User: The target is a YCII-related domain-containing protein: MKHFVVTLEFTGTSMDQEVSAAQAAFAHRLYNKGALVLAGPFGDGEGGMAVLRCDSLEQAEKLYRDSPVIRSGHATFKVREWKVLLGEI

The starting antibody Fv, numbered sequentially along its heavy (H:) and light (L:) chains, is: VH: QVQLQQSGPDVVRPGVSVKISCKGSGYTLNGPPFHWVKQSHAKSLEWIGVIIARFNKIKYNQKFKGKAAITVDKSSSTAYLELARLTSEDSAIYYCASESDDDDAEYWGQGTSVTVSS VL: DIVLTQSPATLSVTPGDSVSLSCRASQTVSVSLHWYQQKSHESPRLLIKYANQLDSGIPSRFSGSGSGTDFTLSINSVETEDFGMYFCQQDFFKQYTFGAGTKLELK

Predicted starting complex, target first:
């Protein structure tokens, strides 16, 4: 099982409560299914990060393409494989 | 199409253990999550726990720690619920439920009746 | 634990009536609130996921709304096959809880 870092960058459009709540639910669903290890916003408020547990880059990208903030145009995202050298996740 | 087939009803004496099976089929991925749910005669539903063998994750409802043990056979996509030291309060219908990774679809077994009788 | 309170406990209706069922959470569950139908002698069946997403194969007369703590399941023009129990369920933070249910019955 491989790990992938997803970084989100907000597009600057105002995000209403419905989109924000839907994104939280999306993240919790993935966490409950075991595919999401960590997630949270950056402290500067300009985006966020998640760590995924997937088989491939394609799978990780497909999974996050359905994220509410991505689908609604409130963020863009990039996915990179992360080979964990030190630490426990 | 995913199907969940549970083992048949059990009538058991107090103090023994019972092991219920839930076999999944029609999955395209190994190690789907398996949930167990208890439904008492008052029709209340209580979540017992989940096992996600693909990610080595198990989580129990605190109320069932020490009572329930959830295991899975990854090769057969079969989940098991073992209930220890049974009492009349354990008499219920027990359901398994599973989620597909591909389409967020949710599937339920037919239920297994456990009756604890002296 | 997040407590889900469903109301009313019983709803007696005539086919063709439109009805709303309520589920209130003791704290926010965001949109991680799902609705199930259970007919007599059957397993629960998922109707609505994530507050307002109709599950595959569910008739469009069913709809859901809400977020946070207040959620509603609506049935537009009840049909005879709709009678049974309706449960809400939340899966926010891996602690899964169910409401006690609303019985939809023929008046």
């Amino acid at each position: 099982m491989k790990h992938f870092v997803v970084t989100l960058e907000f597009t600057g459009t105002s995000m209403d409560q419905e989109v924000s709540a839907a994104q939280a639910a999306f993240a919790h669903r993935l966490y409950n299914k075991g595919a999401l290890v960590l997630a949270g916003p950056f402290g500067d408020g300009e985006g966020g990060m998640a760590v995924l547990r997937c088989d491939s880059l394609e799978q990780a990208e497909k999974l996050y393409r359905d994220s509410p903030v991505i689908r609604s145009g409130h963020a863009t995202f990039k996915v990179r494989e992360w080979k964990v050298l030190l630490g426990e996740i | 199409q995913v199907q969940l087939q549970q083992s048949g009803p059990d009538v058991v004496r107090p103090g023994v253990s019972v092991k219920i099976s839930c076999k999944g089929s029609g999955y395209t991925l190994n190690g789907p999550p398996f949930h167990w749910v208890k439904q008492s005669h008052a029709k209340s539903l209580e979540w017992i726990g989940v096992i996600i063998a693909r990610f080595n994750k198990i989580k129990y409802n605190q109320k069932f720690k020490g009572k329930a043990a959830i295991t899975v056979d990854k090769s057969s996509s079969t989940a098991y619920l073992e209930l220890a030291r049974l009492t009349s309060e354990d008499s219920a219908i027990y359901y398994c439920a599973s989620e597909s990774d591909d389409d967020d679809a949710e599937y339920w077994g037919q239920g297994t009746s456990v009756t604890v009788s002296s | 634990d997040i407590v889900l309170t469903q109301s009313p406990a019983t709803l007696s209706v005539t086919p063709g009536d439109s009805v709303s069922l309520s589920c209130r959470a003791s704290q926010t569950v965001s949109v991680s609130l799902h609705w199930y139908q259970q007919k007599s002698h059957e397993s629960p069946r998922l109707l609505i996921k994530y507050a307002n997403q109709l599950d595959s194969g569910i008739p469009s007369r069913f709809s859901g709304s809400g977020s946070g703590t207040d959620f509603t399941l609506s049935i537009n023009s009840v049909e005879t096959e709709d009678f049974g129990m309706y449960f809400c369920q939340q899966d926010f933070f891996k602690q899964y809880t169910f409401g006690a249910g609303t019985k939809l019955e023929l008046k």

Expert: Every structure and outcome here reflects a computed view of the interface, not a laboratory measurement.

User: Does H:p.Phe55His, in CDR-H2, improve or worsen binding?

Expert: It is predicted to worsen it. Neither the starting design nor this candidate, with its smaller, more polar ring, can be placed reliably on the target, so contacts cannot explain why. The starting design stays.

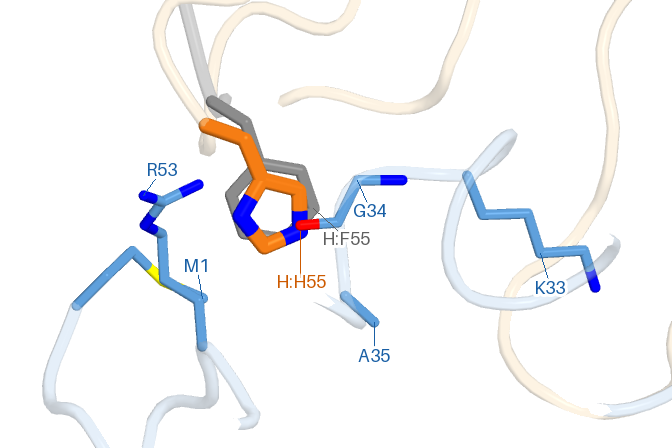
H:p.Phe55His is shown with the old side chain gray, the new one orange, and target Met1, Lys33, Gly34, Ala35 and Arg53 blue. Here and below, any dashes link polar atoms that lie close in one sampled model; some don't hold up in repeat predictions, and the text doesn't count them.

User: Does a candidate with L:p.Ser30Asp in CDR-L1 and L:p.Lys94Asn in CDR-L3 bind more tightly than the starting design?

Expert: Yes, far more tightly in the predictions. A well-defined pose appears: L:Asp30 hydrogen-bonds to target His28, while L:Asn94 rests against target Asn32 and makes a backbone hydrogen bond with it. Both changes make the binder less positive, which may suit a helix bearing target Arg29 and Lys33, but neither can be credited alone. Both carry forward.

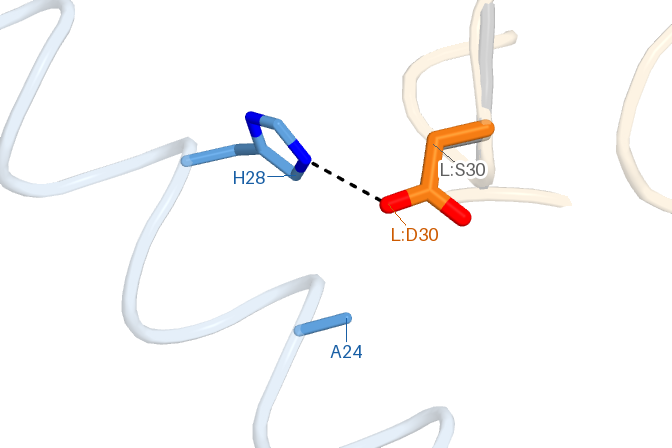
L:p.Ser30Asp is shown near target Ala24 and His28, with the old binder laid onto the new pose.

User: Classify L:p.Phe92Pro, in CDR-L3, as affinity-enhancing, affinity-reducing or neutral.

Expert: Affinity-reducing, as modelled. L:Phe92 lies against target His28, whereas proline makes no lasting contact. L:Ser32 gains a hydrogen bond to that histidine, but H:Phe55 loses touch with target Lys33. Losing the aromatic ring probably matters, and proline may also distort the loop. Phenylalanine stays.

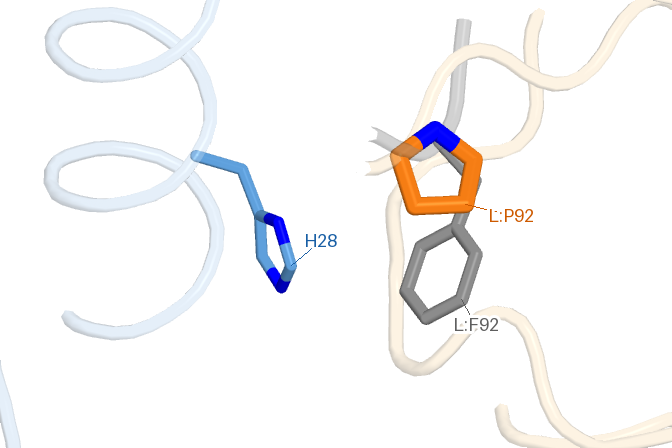
L:p.Phe92Pro is shown beside target His28.

User: Claim: the candidate with L:p.Tyr50Met, in CDR-L2, and the best design so far bind about equally. True or false?

Expert: False; its predicted binding is far worse. L:Tyr50 covers target Ala25 and Arg29 and hydrogen-bonds to the Arg29 backbone. With methionine, the binder's placement becomes uncertain. A flexible chain lacking both ring and hydroxyl seems a poor match for this helix surface, so tyrosine stays.

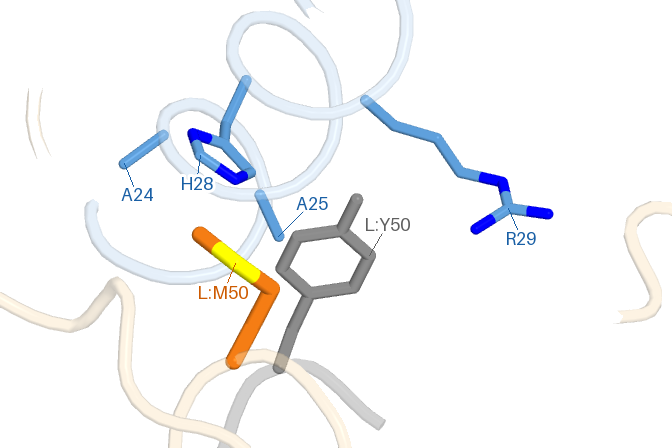
L:p.Tyr50Met is shown with target Ala24, Ala25, His28 and Arg29.

User: What is the expected effect of L:p.Phe93Leu, in CDR-L3?

Expert: It is expected to enhance binding. L:Phe93 contacts target His28 and Tyr31; leucine keeps only Tyr31, and H:Ile52 and H:Phe55 lose contact with target Lys33. These losses do not explain the gain, though a smaller hydrophobic side chain may fit more comfortably. The change carries forward.

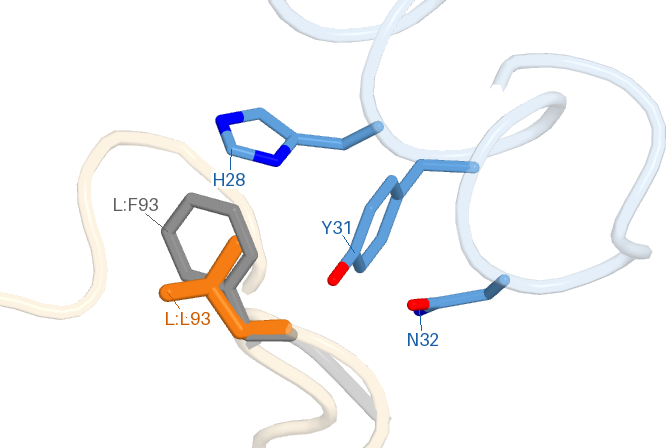
L:p.Phe93Leu is shown with target His28, Tyr31 and Asn32.

User: Tell me whether L:p.Ser32Gly, in CDR-L1, affects binding.

Expert: It seems to: predicted binding weakens greatly. L:Ser32 only grazes target His28, and glycine has no consistent contact. H:Ile52 regains target Lys33, but H:Pro33 loses it, and L:Asp30 no longer packs against target His28. Glycine's flexibility may unsettle the loop and its neighbours. The change is dropped.

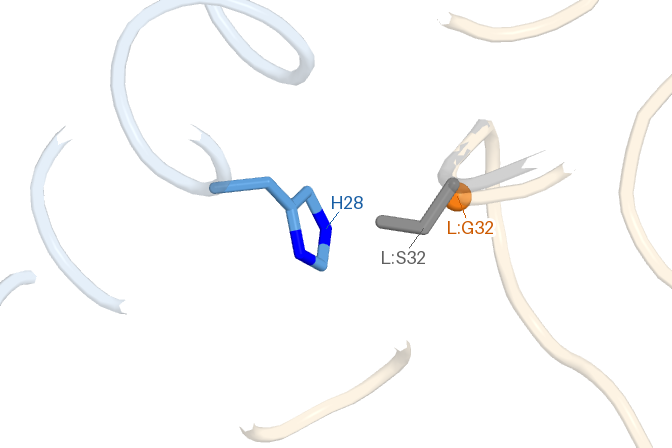
L:p.Ser32Gly is shown beside target His28.

User: Does combining H:p.Arg54Phe in CDR-H2 with L:p.Val31Ile in CDR-L1 improve or worsen binding?

Expert: It worsens computed binding by a wide margin. H:Phe54 touches target Met1, as arginine does. L:Ile31 keeps valine's contacts with target Ala24 and Ala25 and adds His28, while H:Phe55 picks up target Lys33. Crowding at the helix or loss of the arginine's charge could be responsible, but the two cannot be separated. Neither change is kept.

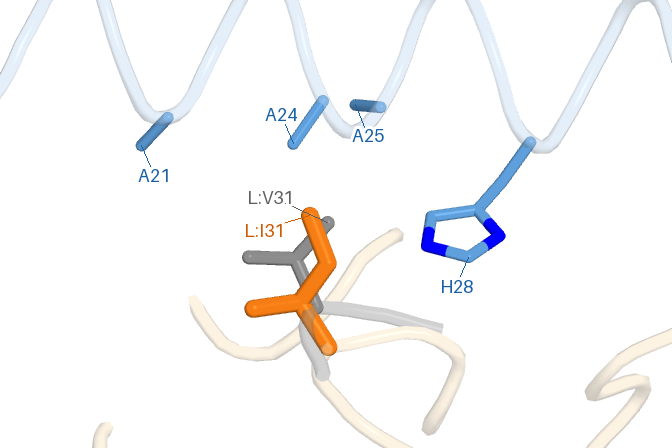
L:p.Val31Ile is shown with target Ala21, Ala24, Ala25 and His28.

User: With H:p.Phe55His made in the best design so far, does the candidate bind more tightly?

Expert: No, about as tightly, by prediction. H:Phe55 sits against target Met1, Gly34, Ala35 and Arg53. Histidine gives up Ala35 but hydrogen-bonds to the Gly34 backbone, and H:Glu99 loses contact with target Lys33. The polar bond may offset the lost packing. Phenylalanine stays.

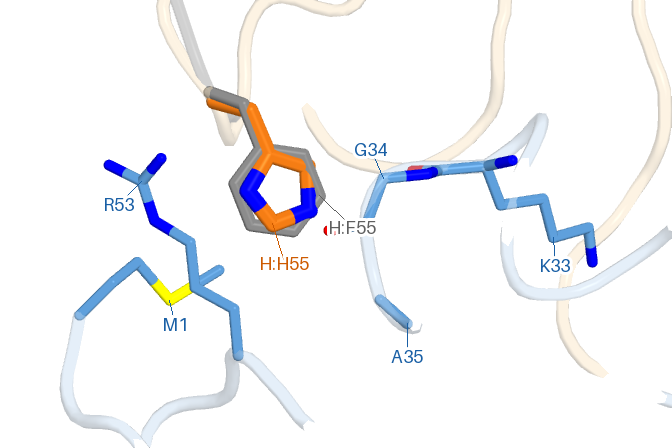
H:p.Phe55His is shown with target Met1, Lys33, Gly34, Ala35 and Arg53.

User: How would you classify L:p.Phe92Ser together with L:p.Tyr96His, both in CDR-L3?

Expert: Affinity-reducing, in the predictions. Serine merely brushes target His28, where phenylalanine packs, and histidine loses tyrosine's faint contact with target Asn32. H:Glu99 also leaves target Lys33. Losing the L:Phe92 ring is a plausible cause, as with proline, but this pair does not isolate it. Both are dropped.

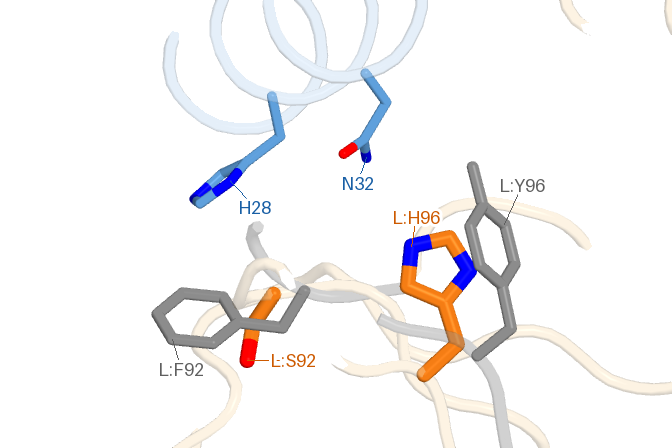
L:p.Phe92Ser and L:p.Tyr96His are shown with target His28 and Asn32.

User: True or false: L:p.Asp91Ser, in CDR-L3, leaves binding about the same.

Expert: False; the candidate is predicted to bind better. Serine keeps the backbone hydrogen bond to target Asn32 but loses aspartate's side-chain bond. Target Lys33 gains packing from H:Ile52 while losing its H:Glu99 contact and H:Asp104 salt bridge. The contacts offer no clear reason; perhaps a carboxylate is costly to shield from water here. The change carries forward.

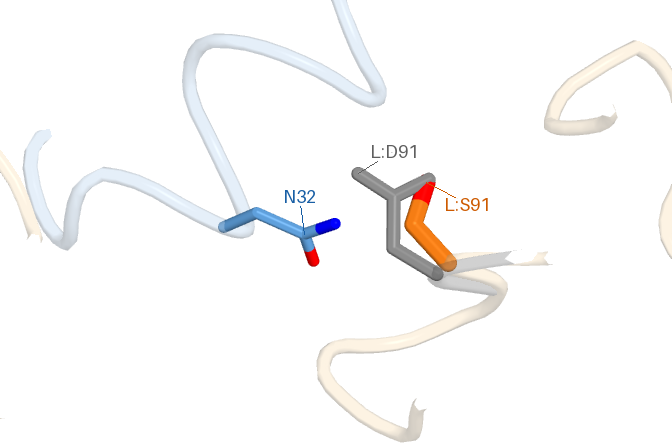
L:p.Asp91Ser is shown beside target Asn32.

User: What effect is expected from L:p.Val31Thr, in CDR-L1?

Expert: It is expected to diminish binding sharply. L:Val31 nestles against target Ala24 and Ala25, whereas the threonine candidate has no dependable pose. Threonine has nearly the same shape but swaps a methyl for a hydroxyl, which probably suits this nonpolar patch poorly. Valine stays.

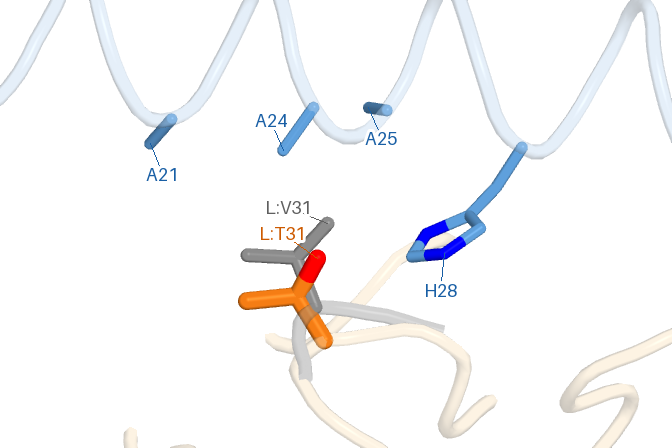
L:p.Val31Thr is shown with target Ala21, Ala24, Ala25 and His28.

User: Does H:p.Phe55His affect binding now that L:Ser91 is present?

Expert: It doesn't appear to in the predictions. Histidine keeps target Gly34 and Arg53 and again bonds to the Gly34 backbone, but loses Met1 and Ala35. Salt bridges from H:Arg54 to target Asp55 and from H:Asp101 to target Lys33 also disappear. The new hydrogen bond may compensate. The change is not kept.

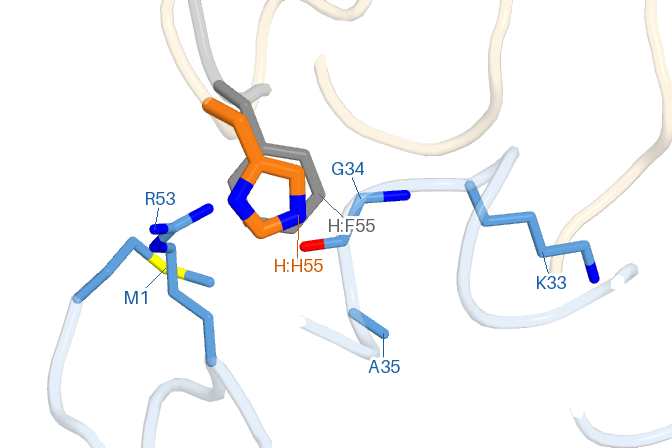
H:p.Phe55His is shown among target Met1, Lys33, Gly34, Ala35 and Arg53.

User: Does L:p.Ser32Ala, in CDR-L1, improve or worsen binding?

Expert: Neither; it looks neutral as modelled. Alanine skims target His28 just as serine does, and L:Ser91 gains a hydrogen bond to target Asn32. Set beside glycine, this suggests that a small side chain matters here and the hydroxyl is dispensable. Serine stays.

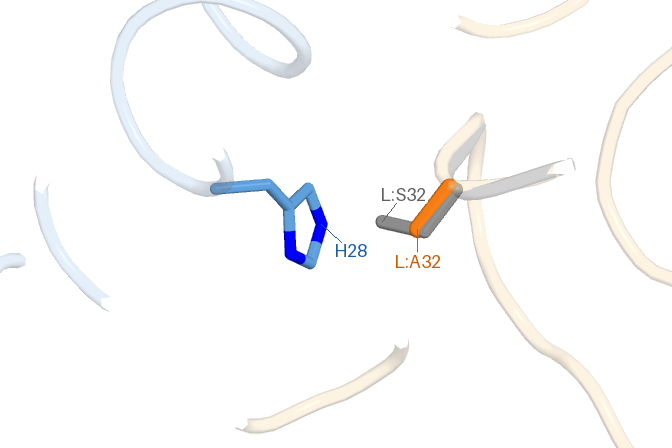
L:p.Ser32Ala is shown beside target His28.

User: Does the candidate with H:p.Ser100Thr, in CDR-H3, bind more tightly than the best design so far?

Expert: No, its predicted binding is about as tight. Serine just reaches target Arg29, while threonine makes a backbone hydrogen bond to target Lys33. That lysine also gains packing from H:Glu99 and salt bridges with H:Glu99 and H:Asp104. These may add little because water competes for charged groups. The change is not kept.

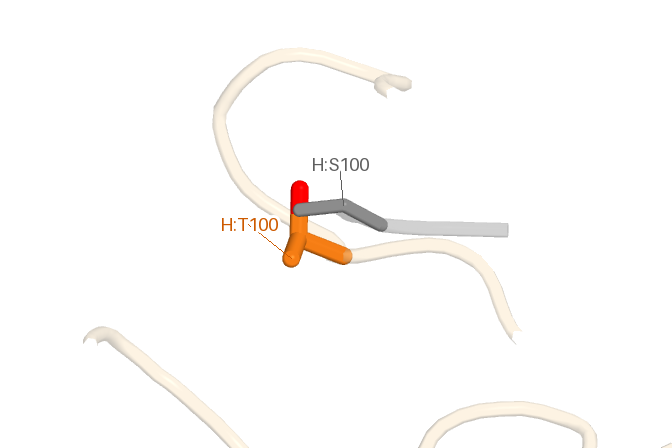
H:p.Ser100Thr is shown with no target residue close enough to draw.

User: Classify L:p.Ser91Ala, in CDR-L3, by its effect on affinity.

Expert: Neutral, as computed. The backbone hydrogen bond to target Asn32 survives, so the serine hydroxyl seems unnecessary. H:Asp104 gains a salt bridge with target Lys33, and target His28 gains a hydrogen bond from L:Ser32 and packing from L:Tyr50, without net benefit. Serine stays.

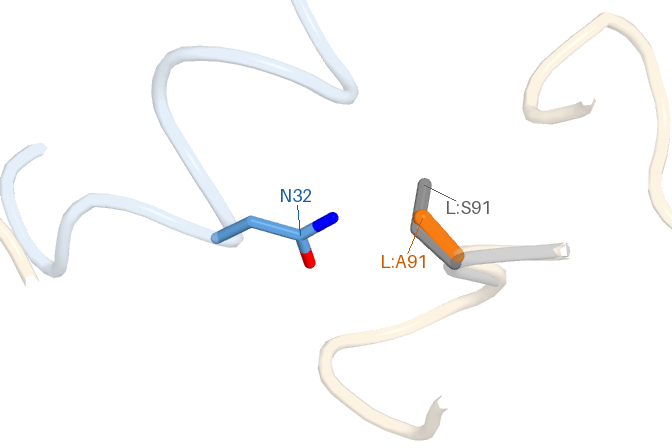
L:p.Ser91Ala is shown beside target Asn32.

User: Claim: the H:p.Ser100Gly candidate and the best design so far bind about equally. True or false?

Expert: True, according to the predictions. Glycine loses serine's marginal contact with target Arg29, and H:Glu99 replaces H:Asp101 in a salt bridge with target Lys33. The acidic residues of CDR-H3 seem able to stand in for one another. The change is not kept.

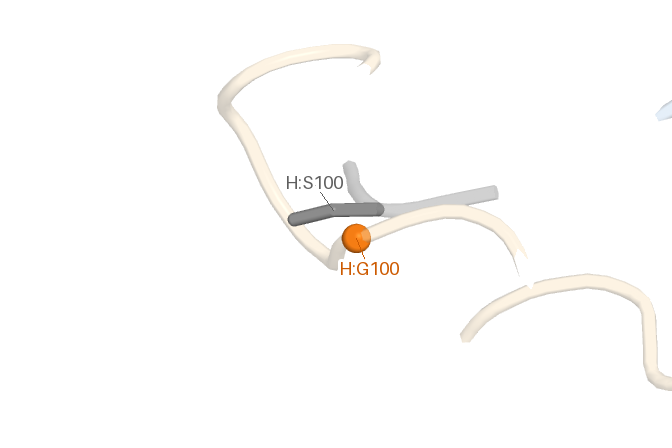
H:p.Ser100Gly is shown with no target residue near enough to draw.

User: Which design is best overall?

Expert: The one carrying L:p.Ser30Asp, L:p.Asp91Ser, L:p.Phe93Leu and L:p.Lys94Asn. It has a confidently modelled interface and is predicted to bind far better than the start.

Its sequence is: VH: QVQLQQSGPDVVRPGVSVKISCKGSGYTLNGPPFHWVKQSHAKSLEWIGVIIARFNKIKYNQKFKGKAAITVDKSSSTAYLELARLTSEDSAIYYCASESDDDDAEYWGQGTSVTVSS VL: DIVLTQSPATLSVTPGDSVSLSCRASQTVDVSLHWYQQKSHESPRLLIKYANQLDSGIPSRFSGSGSGTDFTLSINSVETEDFGMYFCQQSFLNQYTFGAGTKLELK

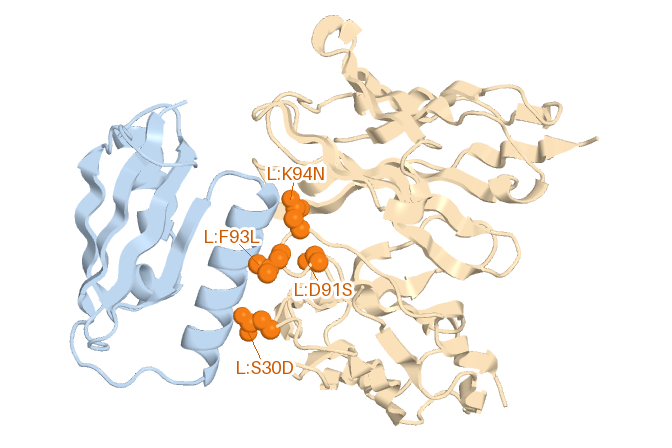
The whole final complex is shown with the target pale blue, the binder pale orange, and side chains that differ from the start as orange spheres.

User: What does this target want from a binder?

Expert: The predictions favor a light chain fitted closely to the target helix spanning Ala24 to Lys33. That means compact, nonpolar L:Val31 against target Ala24 and Ala25, aromatic L:Tyr50 over target Ala25 and Arg29, aromatic L:Phe92 on target His28, and aliphatic L:Leu93 on target Tyr31. Polar L:Asp30 and L:Asn94, favored as a pair, engage target His28 and Asn32. Serine or alanine suits both L:32 and L:91.

In the heavy chain, H:Phe55 covers the patch around target Gly34, where histidine does about as well once the pose is established. H:Pro33 and H:Ile52 flank target Lys33, while H:Arg54, H:Asp101 and H:Asp104 pair with target Asp55, Lys33 and Arg29, respectively. Additional salt bridges bring no evident gain.

The predictions disfavor threonine at L:31, glycine at L:32, aspartate at L:91, loss of the rings at L:50 or L:92, and the combination of H:Phe54 with L:Ile31.